The target is a bacterial DUF4168 domain-containing protein, or possibly one domain of it. Its site is a helical surface where methionines and other nonpolar side chains lie among glutamates, and the binder is a nanobody. All structures and effects described here are computed from a structural model and, though plausible, have not been verified by measurement.

Target sequence: MNILKRVKALILSLIICSTAVMAQNMPMQQIAPADSVSDSELEQFVIIAQELQGIRMELDSMVVAKLEEEGMSTARFQEIMQSKQNPEGEEIELTTKEEETVANMQSFLQQASMSAQKQQMQSIQDSEMSAQRFQSIAQAMQSNKDLAMRMQTMAMEMESK

Starting nanobody: QVQLVESGGGSVQAGGSLRLSCAASGYISNIRAVAWFRQAPGKGDERVAVIFRSFGYPNYADSVKGRFTISQDNAKNTVYLQMNSLKPEDTALYYCASYTFSPGRPRLSNWGQGTQVTVSS

Residues are numbered sequentially along each chain, not by an antibody scheme. At the start, the binder's CDR2 loop lays Phe52, Phe55 and Tyr57 around target Met62, while all three CDR loops reach target Glu58. Each variant is made from the best design so far and compared with it.

The first variant changes arginine 32 to lysine in CDR1 and phenylalanine 55 to tyrosine in CDR2. Arg32 forms a salt bridge with target Glu58, and Phe55 sits among target Glu58, Leu59, Met62, Ser115 and Ala116. Predicted binding is weaker, and no reliable complex emerges. Lysine may reproduce the salt bridge poorly, or the added hydroxyl may not suit a largely nonpolar pocket.

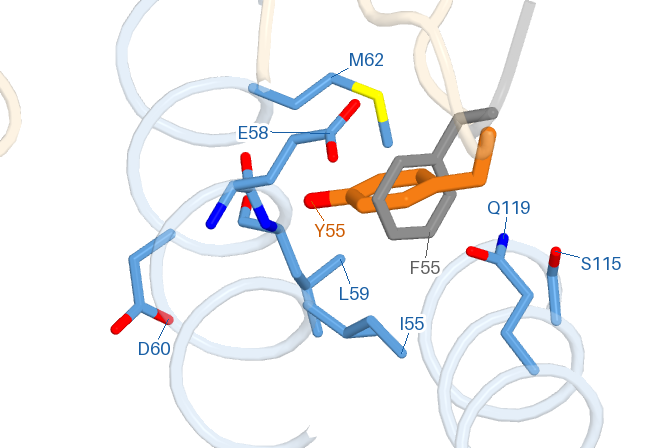
Phenylalanine 55 to tyrosine, overlaid on the earlier pose near target Leu59, Met62 and Ser115, with the old side chain gray, the new one orange and target residues blue. The close-ups each come from a single predicted structure, whose polar contacts are dashed; some don't hold up in repeat predictions, and the text doesn't count them.

The next substitution is arginine 53 to tryptophan, at a CDR2 position that has a backbone hydrogen bond with target Glu58. It is predicted to be harmful. The binder's placement becomes uncertain, and since tryptophan could make the same backbone bond, the cause may be its bulk or the loss of positive charge near an acidic surface.

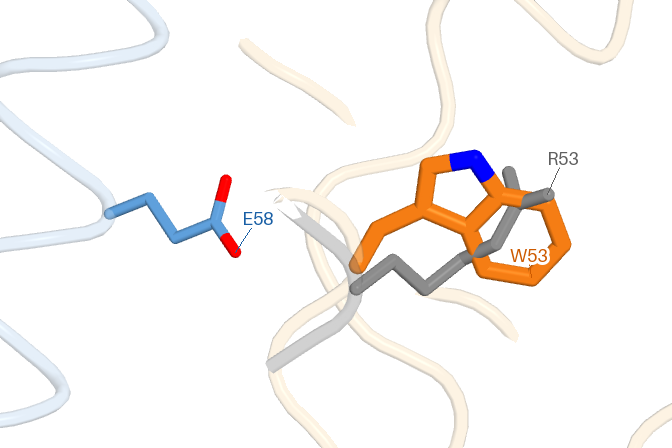
Arginine 53 to tryptophan, overlaid on the earlier pose beside target Glu58.

In CDR3, phenylalanine 101 to alanine removes a ring that rests on target Met57, Glu58 and Ser61. The variant is a poorer predicted binder, with no well-defined position on the target. In this design, the loop may depend on that ring for its hold on the helix.

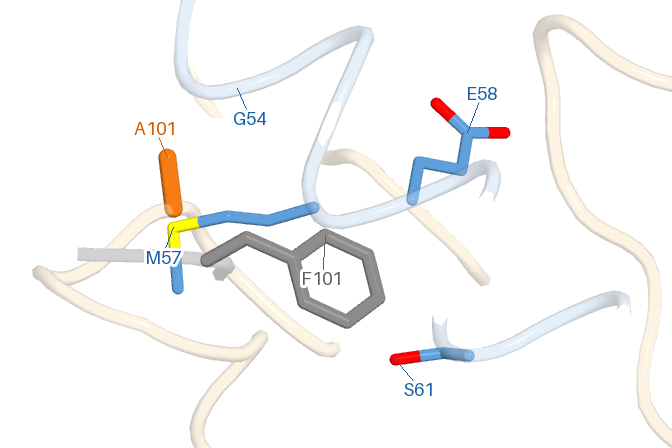
Phenylalanine 101 to alanine, overlaid on the earlier pose near target Met57, Glu58 and Ser61.

Changing proline 106 to leucine replaces a CDR3 residue that only grazes target Ser61. This is computed to be favorable and is carried forward. Leu106 lies against target Met57 and Glu58, and binder Pro103 gains contact with target Leu10, although binder Tyr57 loses its hydrogen bond to target Glu69. The longer side chain probably covers nonpolar surface that proline cannot reach.

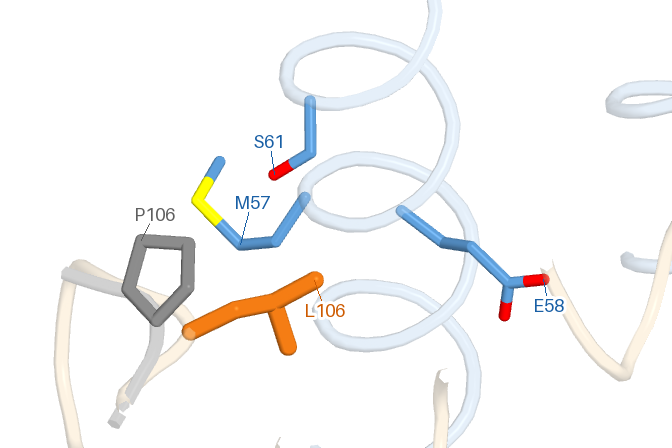
Proline 106 to leucine, with target Met57, Glu58 and Ser61.

Serine 29 to arginine alters a CDR1 position with no consistent target contact. Predicted binding is stronger, and Arg29 is kept. It merely brushes target Ile47, while binder Phe52 and Asn59 lose some interactions, so the contacts do not explain the gain. Longer-range attraction to the acidic site is one possibility.

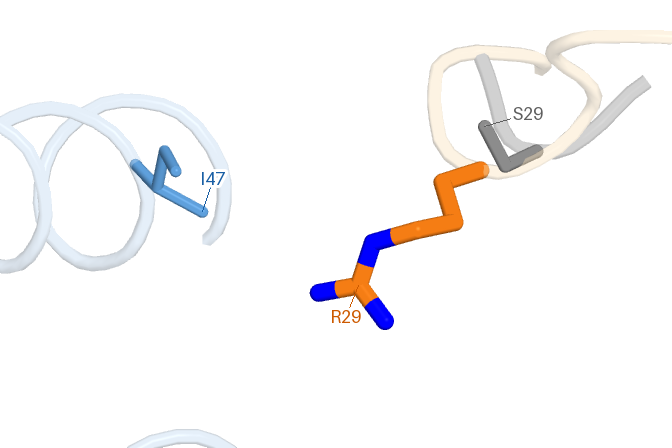
Serine 29 to arginine, with target Ile47.

Arginine 53 to lysine returns to the CDR2 residue with a backbone hydrogen bond to target Glu58. The substitution is predicted to be harmless but brings no gain, and it is not adopted. Lysine preserves both the bond and the positive charge, which may be why it is tolerated where tryptophan is not.

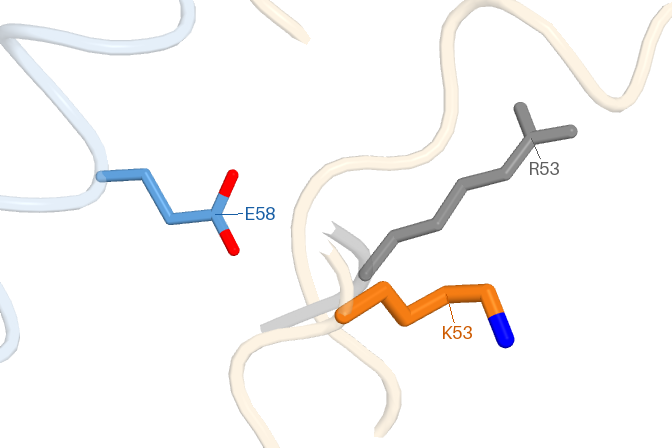
Arginine 53 to lysine, with target Glu58.

Another variant combines serine 54 to proline with phenylalanine 55 to leucine. Binder Ser54 hydrogen-bonds to target Glu58 and Gln119, and Phe55 fills the pocket beside target Leu59 and Met62. The pair is predicted to bind much more weakly, and the model settles on no dependable arrangement. Proline lacks both a backbone amide hydrogen and a hydroxyl, so it plausibly breaks the bonds to target Glu58, though leucine may contribute to the loss.

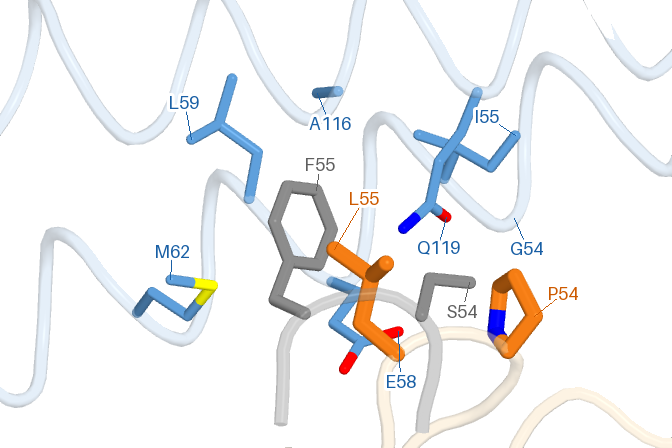
Serine 54 to proline and phenylalanine 55 to leucine, with target Glu58, Leu59, Met62 and Gln119.

Phenylalanine 55 to leucine is next paired with glycine 104 to arginine. Phe55 occupies the same pocket, while Gly104 in CDR3 hardly meets target Met57. The combination is computed to be unfavorable. Leu55 stays in the pocket but no longer reaches target Ser115, Arg104 adds no firm contact, and binder Arg53 and Ser54 lose backbone hydrogen bonds to target Glu58 and Gln119, respectively. An aromatic ring may seat CDR2 better, although losing a flexible glycine could also matter.

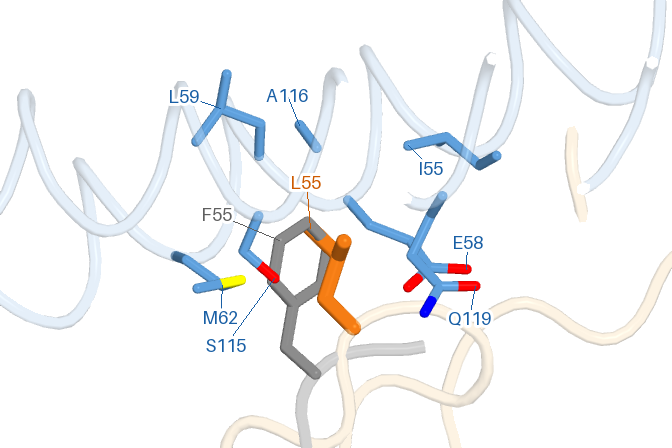
Phenylalanine 55 to leucine, with target Leu59, Met62, Ser115 and Ala116.

Further along CDR2, tyrosine 57 to leucine accompanies asparagine 59 to aspartate. Tyr57 lies on target Met62 and Phe108 and, in the best design so far, again hydrogen-bonds to target Glu69; Asn59 touches target Ala65. Predicted binding is far weaker, with no trustworthy pose. Loss of the ring and a new negative charge near target Glu69 are both plausible causes.

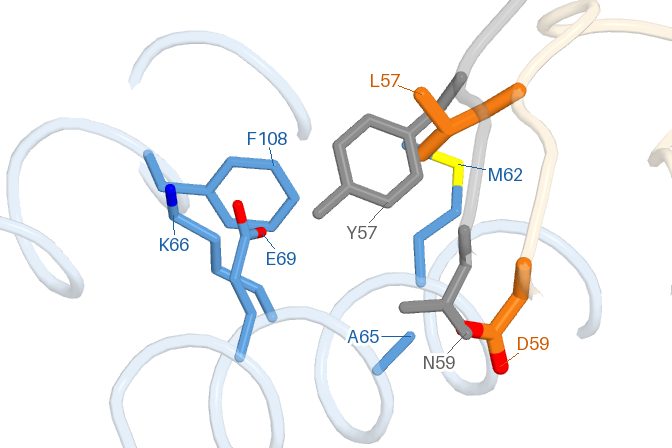
Tyrosine 57 to leucine and asparagine 59 to aspartate, with target Met62, Ala65, Glu69 and Phe108.

Tyrosine 57 to asparagine, made alone, replaces the same ring on target Met62 and Phe108 with a small polar group. It is predicted to be very harmful. The binder can no longer be placed with confidence, which suggests that the reach and nonpolar surface of Tyr57 are central to the interface.

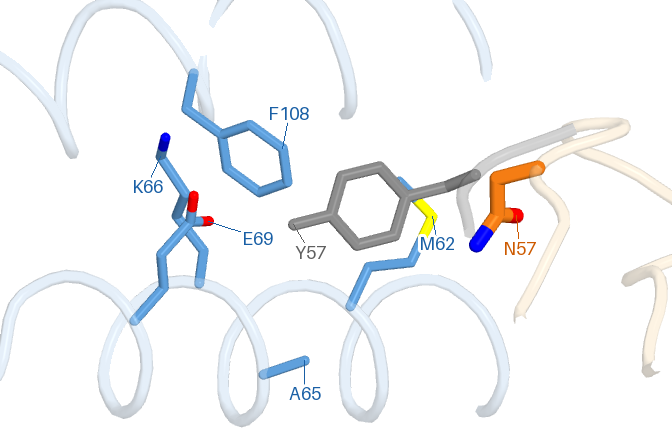
Tyrosine 57 to asparagine, with target Met62, Glu69 and Phe108.

Phenylalanine 52 to glutamine and serine 54 to arginine are introduced together. Phe52 contacts target Ser61 and Met62, and Ser54 bonds to target Glu58 and Gln119. The result is a much poorer predicted binder whose contacts cannot be read reliably. Glutamine gives up aromatic packing, and arginine may be too long for its position despite its complementary charge.

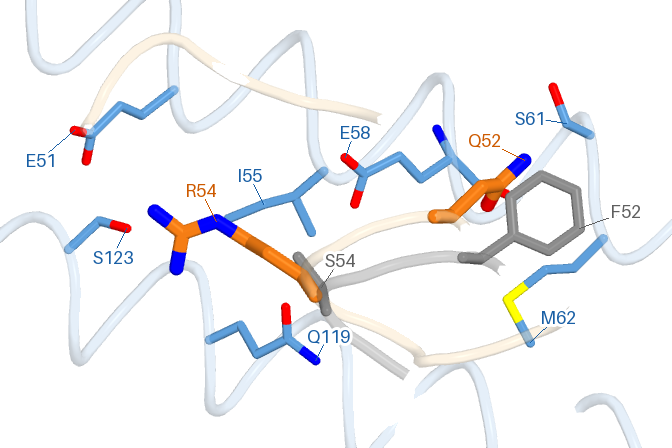
Phenylalanine 52 to glutamine and serine 54 to arginine, with target Glu58, Ser61, Met62 and Gln119.

The following variant carries glycine 56 to asparagine and phenylalanine 101 to alanine. Gly56 in CDR2 has no stable contact, while Phe101 now lies against target Gln50, Gln53, Gly54 and Met57. This design is predicted to bind more tightly, and both substitutions are kept. Asn56 makes no steady contact either, Ala101 still touches target Met57, and binder Phe52 and Leu106 gain contacts with target Ala65 and Ser61, respectively. Alanine alone is unfavorable in the starting design, so Leu106 may have taken over the ring's role, or Asn56 may compensate by shaping CDR2.

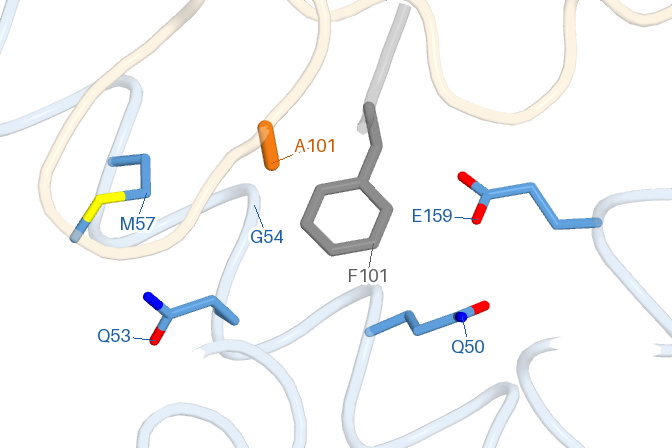
Phenylalanine 101 to alanine, with target Gln50, Gln53, Gly54 and Met57.

In CDR1, asparagine 30 to tyrosine changes a residue that does not regularly meet the target. Predicted binding is essentially unchanged, and Asn30 stays. The tyrosine also finds no lasting partner, which probably explains the lack of effect.

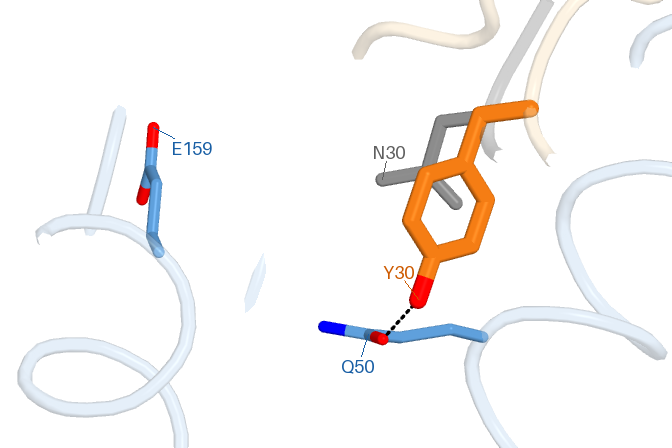
Asparagine 30 to tyrosine, with target Gln50 and Glu159.

Phenylalanine 52 to arginine is combined with asparagine 59 to glycine. Both original residues touch target Ala65, and Phe52 also covers target Ser61 and Met62. The pair is computed to be neutral and is not retained. Arg52 lies along target Glu58 and Met62 and hydrogen-bonds to target Ser61, while Gly59 loses contact and a salt bridge from framework Lys65 to target Glu69 disappears. Binder Gln1 and Tyr27 pick up contacts at the target's C-terminal end, so gains and losses may cancel.

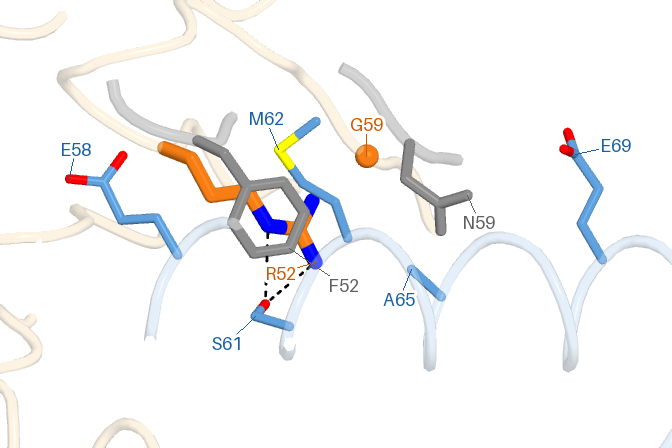
Phenylalanine 52 to arginine and asparagine 59 to glycine, with target Glu58, Ser61, Met62 and Ala65.

Arginine 53 to lysine then appears with serine 54 to histidine, at neighboring CDR2 positions that both hydrogen-bond to target Glu58. The change is predicted to be helpful, and both substitutions are carried forward. The bonds to target Glu58 persist, while His54 also presses against that residue and makes a backbone hydrogen bond with target Gln119. Binder Asn59 regains its bond to the backbone of target Ala65. Because Lys53 alone is neutral in an earlier design, histidine is the likelier source of the gain, perhaps by adding packing without sacrificing hydrogen bonding.

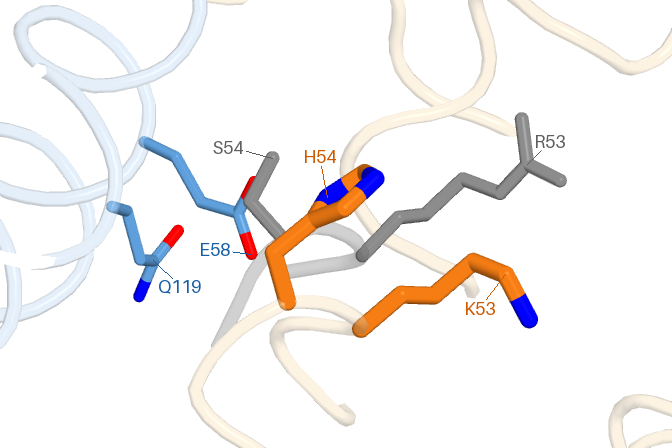
Arginine 53 to lysine and serine 54 to histidine, with target Glu58 and Gln119.

Arginine 32 to glycine is made alongside tyrosine 57 to asparagine. Arg32 now forms salt bridges with target Glu51 and Glu58, and Tyr57 rests on target Met62 and Phe108. Together the substitutions are computed to be strongly unfavorable. The salt bridges vanish, and Asn57 keeps contact with target Met62 but not Phe108. Both losses probably matter, but Asn57 is very harmful by itself in an earlier prediction, so the share due to Gly32 is unknown.

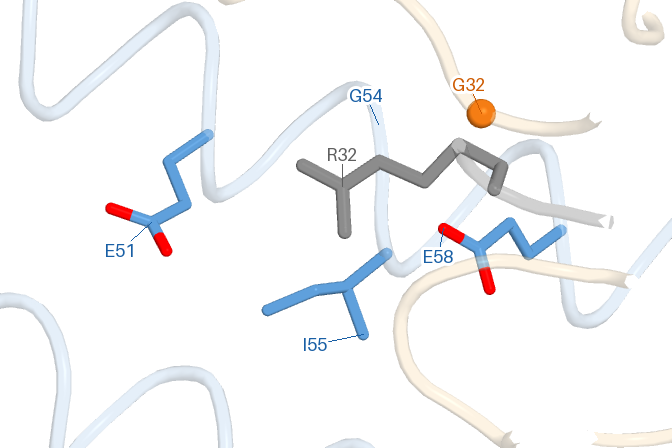
Arginine 32 to glycine, with target Glu51, Gly54 and Glu58.

Within CDR3, serine 102 to tryptophan joins leucine 106 to isoleucine. Ser102 only skims target Met57, whereas Leu106 lies across target Met57, Glu58 and Ser61. The variant is predicted to bind more weakly. Trp102 gains no real contact, Ile106 misses target Glu58, and binder Ala101 comes away from target Met57. Either the unused bulk of tryptophan or the branching of isoleucine near the backbone may unsettle the loop.

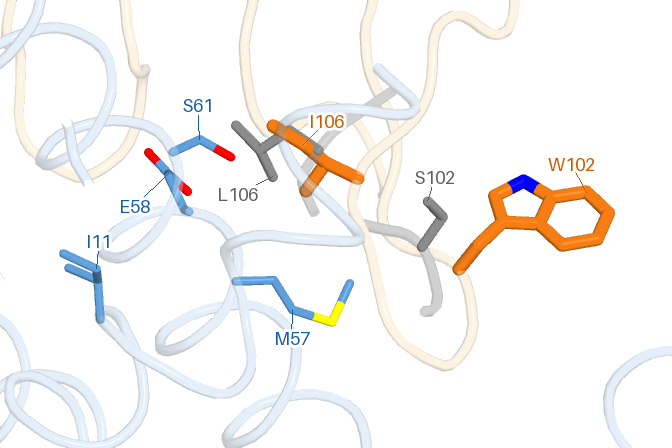
Serine 102 to tryptophan and leucine 106 to isoleucine, with target Met57, Glu58 and Ser61.

Phenylalanine 52 to tyrosine adds a hydroxyl to the CDR2 ring that contacts target Glu58, Ser61, Met62 and Ala65. Predicted binding is about the same, and Phe52 remains. Tyrosine touches the same residues, suggesting that the hydroxyl is accommodated but has little to do.

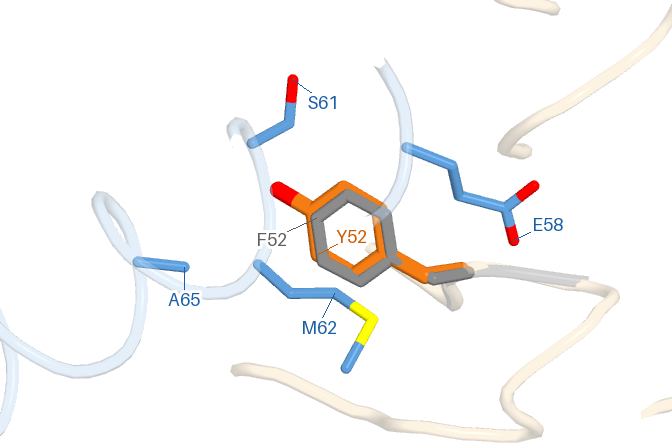
Phenylalanine 52 to tyrosine, with target Glu58, Ser61, Met62 and Ala65.

The best design overall carries Arg29, Lys53, His54, Asn56, Ala101 and Leu106. It is a far better predicted binder than the starting nanobody, and its interface is modelled with confidence.

Final nanobody: QVQLVESGGGSVQAGGSLRLSCAASGYIRNIRAVAWFRQAPGKGDERVAVIFKHFNYPNYADSVKGRFTISQDNAKNTVYLQMNSLKPEDTALYYCASYTASPGRLRLSNWGQGTQVTVSS

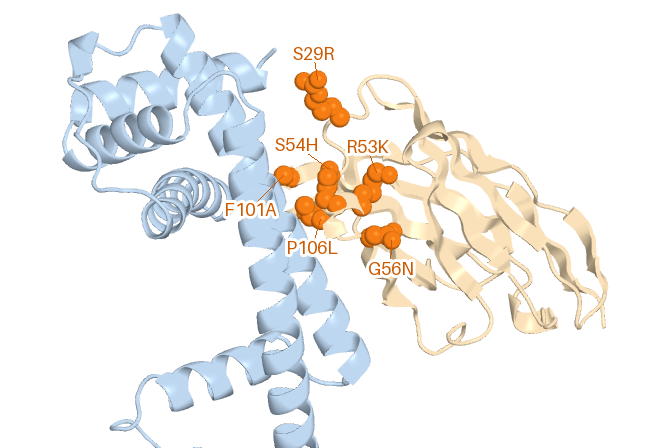
The final complex, with the target pale blue, the binder pale orange and side chains that differ from the start shown as orange spheres.

The predictions favor a binder that surrounds target Met62 with aromatic rings and offers target Glu58 hydrogen bonds and positive charge. CDR2 carries most of this interface. The clearest case is binder Tyr57, which spans target Met62 and Phe108. Phenylalanine appears preferred at binder position 55, although its replacements occur only in pairs, and position 52 accepts phenylalanine or tyrosine, or arginine when paired with Gly59. Around target Glu58, the favored binder residues are Arg32, arginine or lysine at 53, and histidine at 54. At the edges, binder Asn59 and Lys65 engage target Glu69, and Arg29 is predicted to help despite little direct contact. In CDR3, leucine at 106 suits the surface around target Met57, and alanine suffices at 101 in designs that also carry Arg29, Asn56 and Leu106.

The predictions disfavor a small polar residue at binder position 57 and tryptophan at 53. With less certainty, because the evidence comes from paired substitutions, they also argue against proline or arginine at 54, glutamine at 52, an acidic residue at 59, replacing Arg32, and adding bulk at CDR3 positions that scarcely reach the target.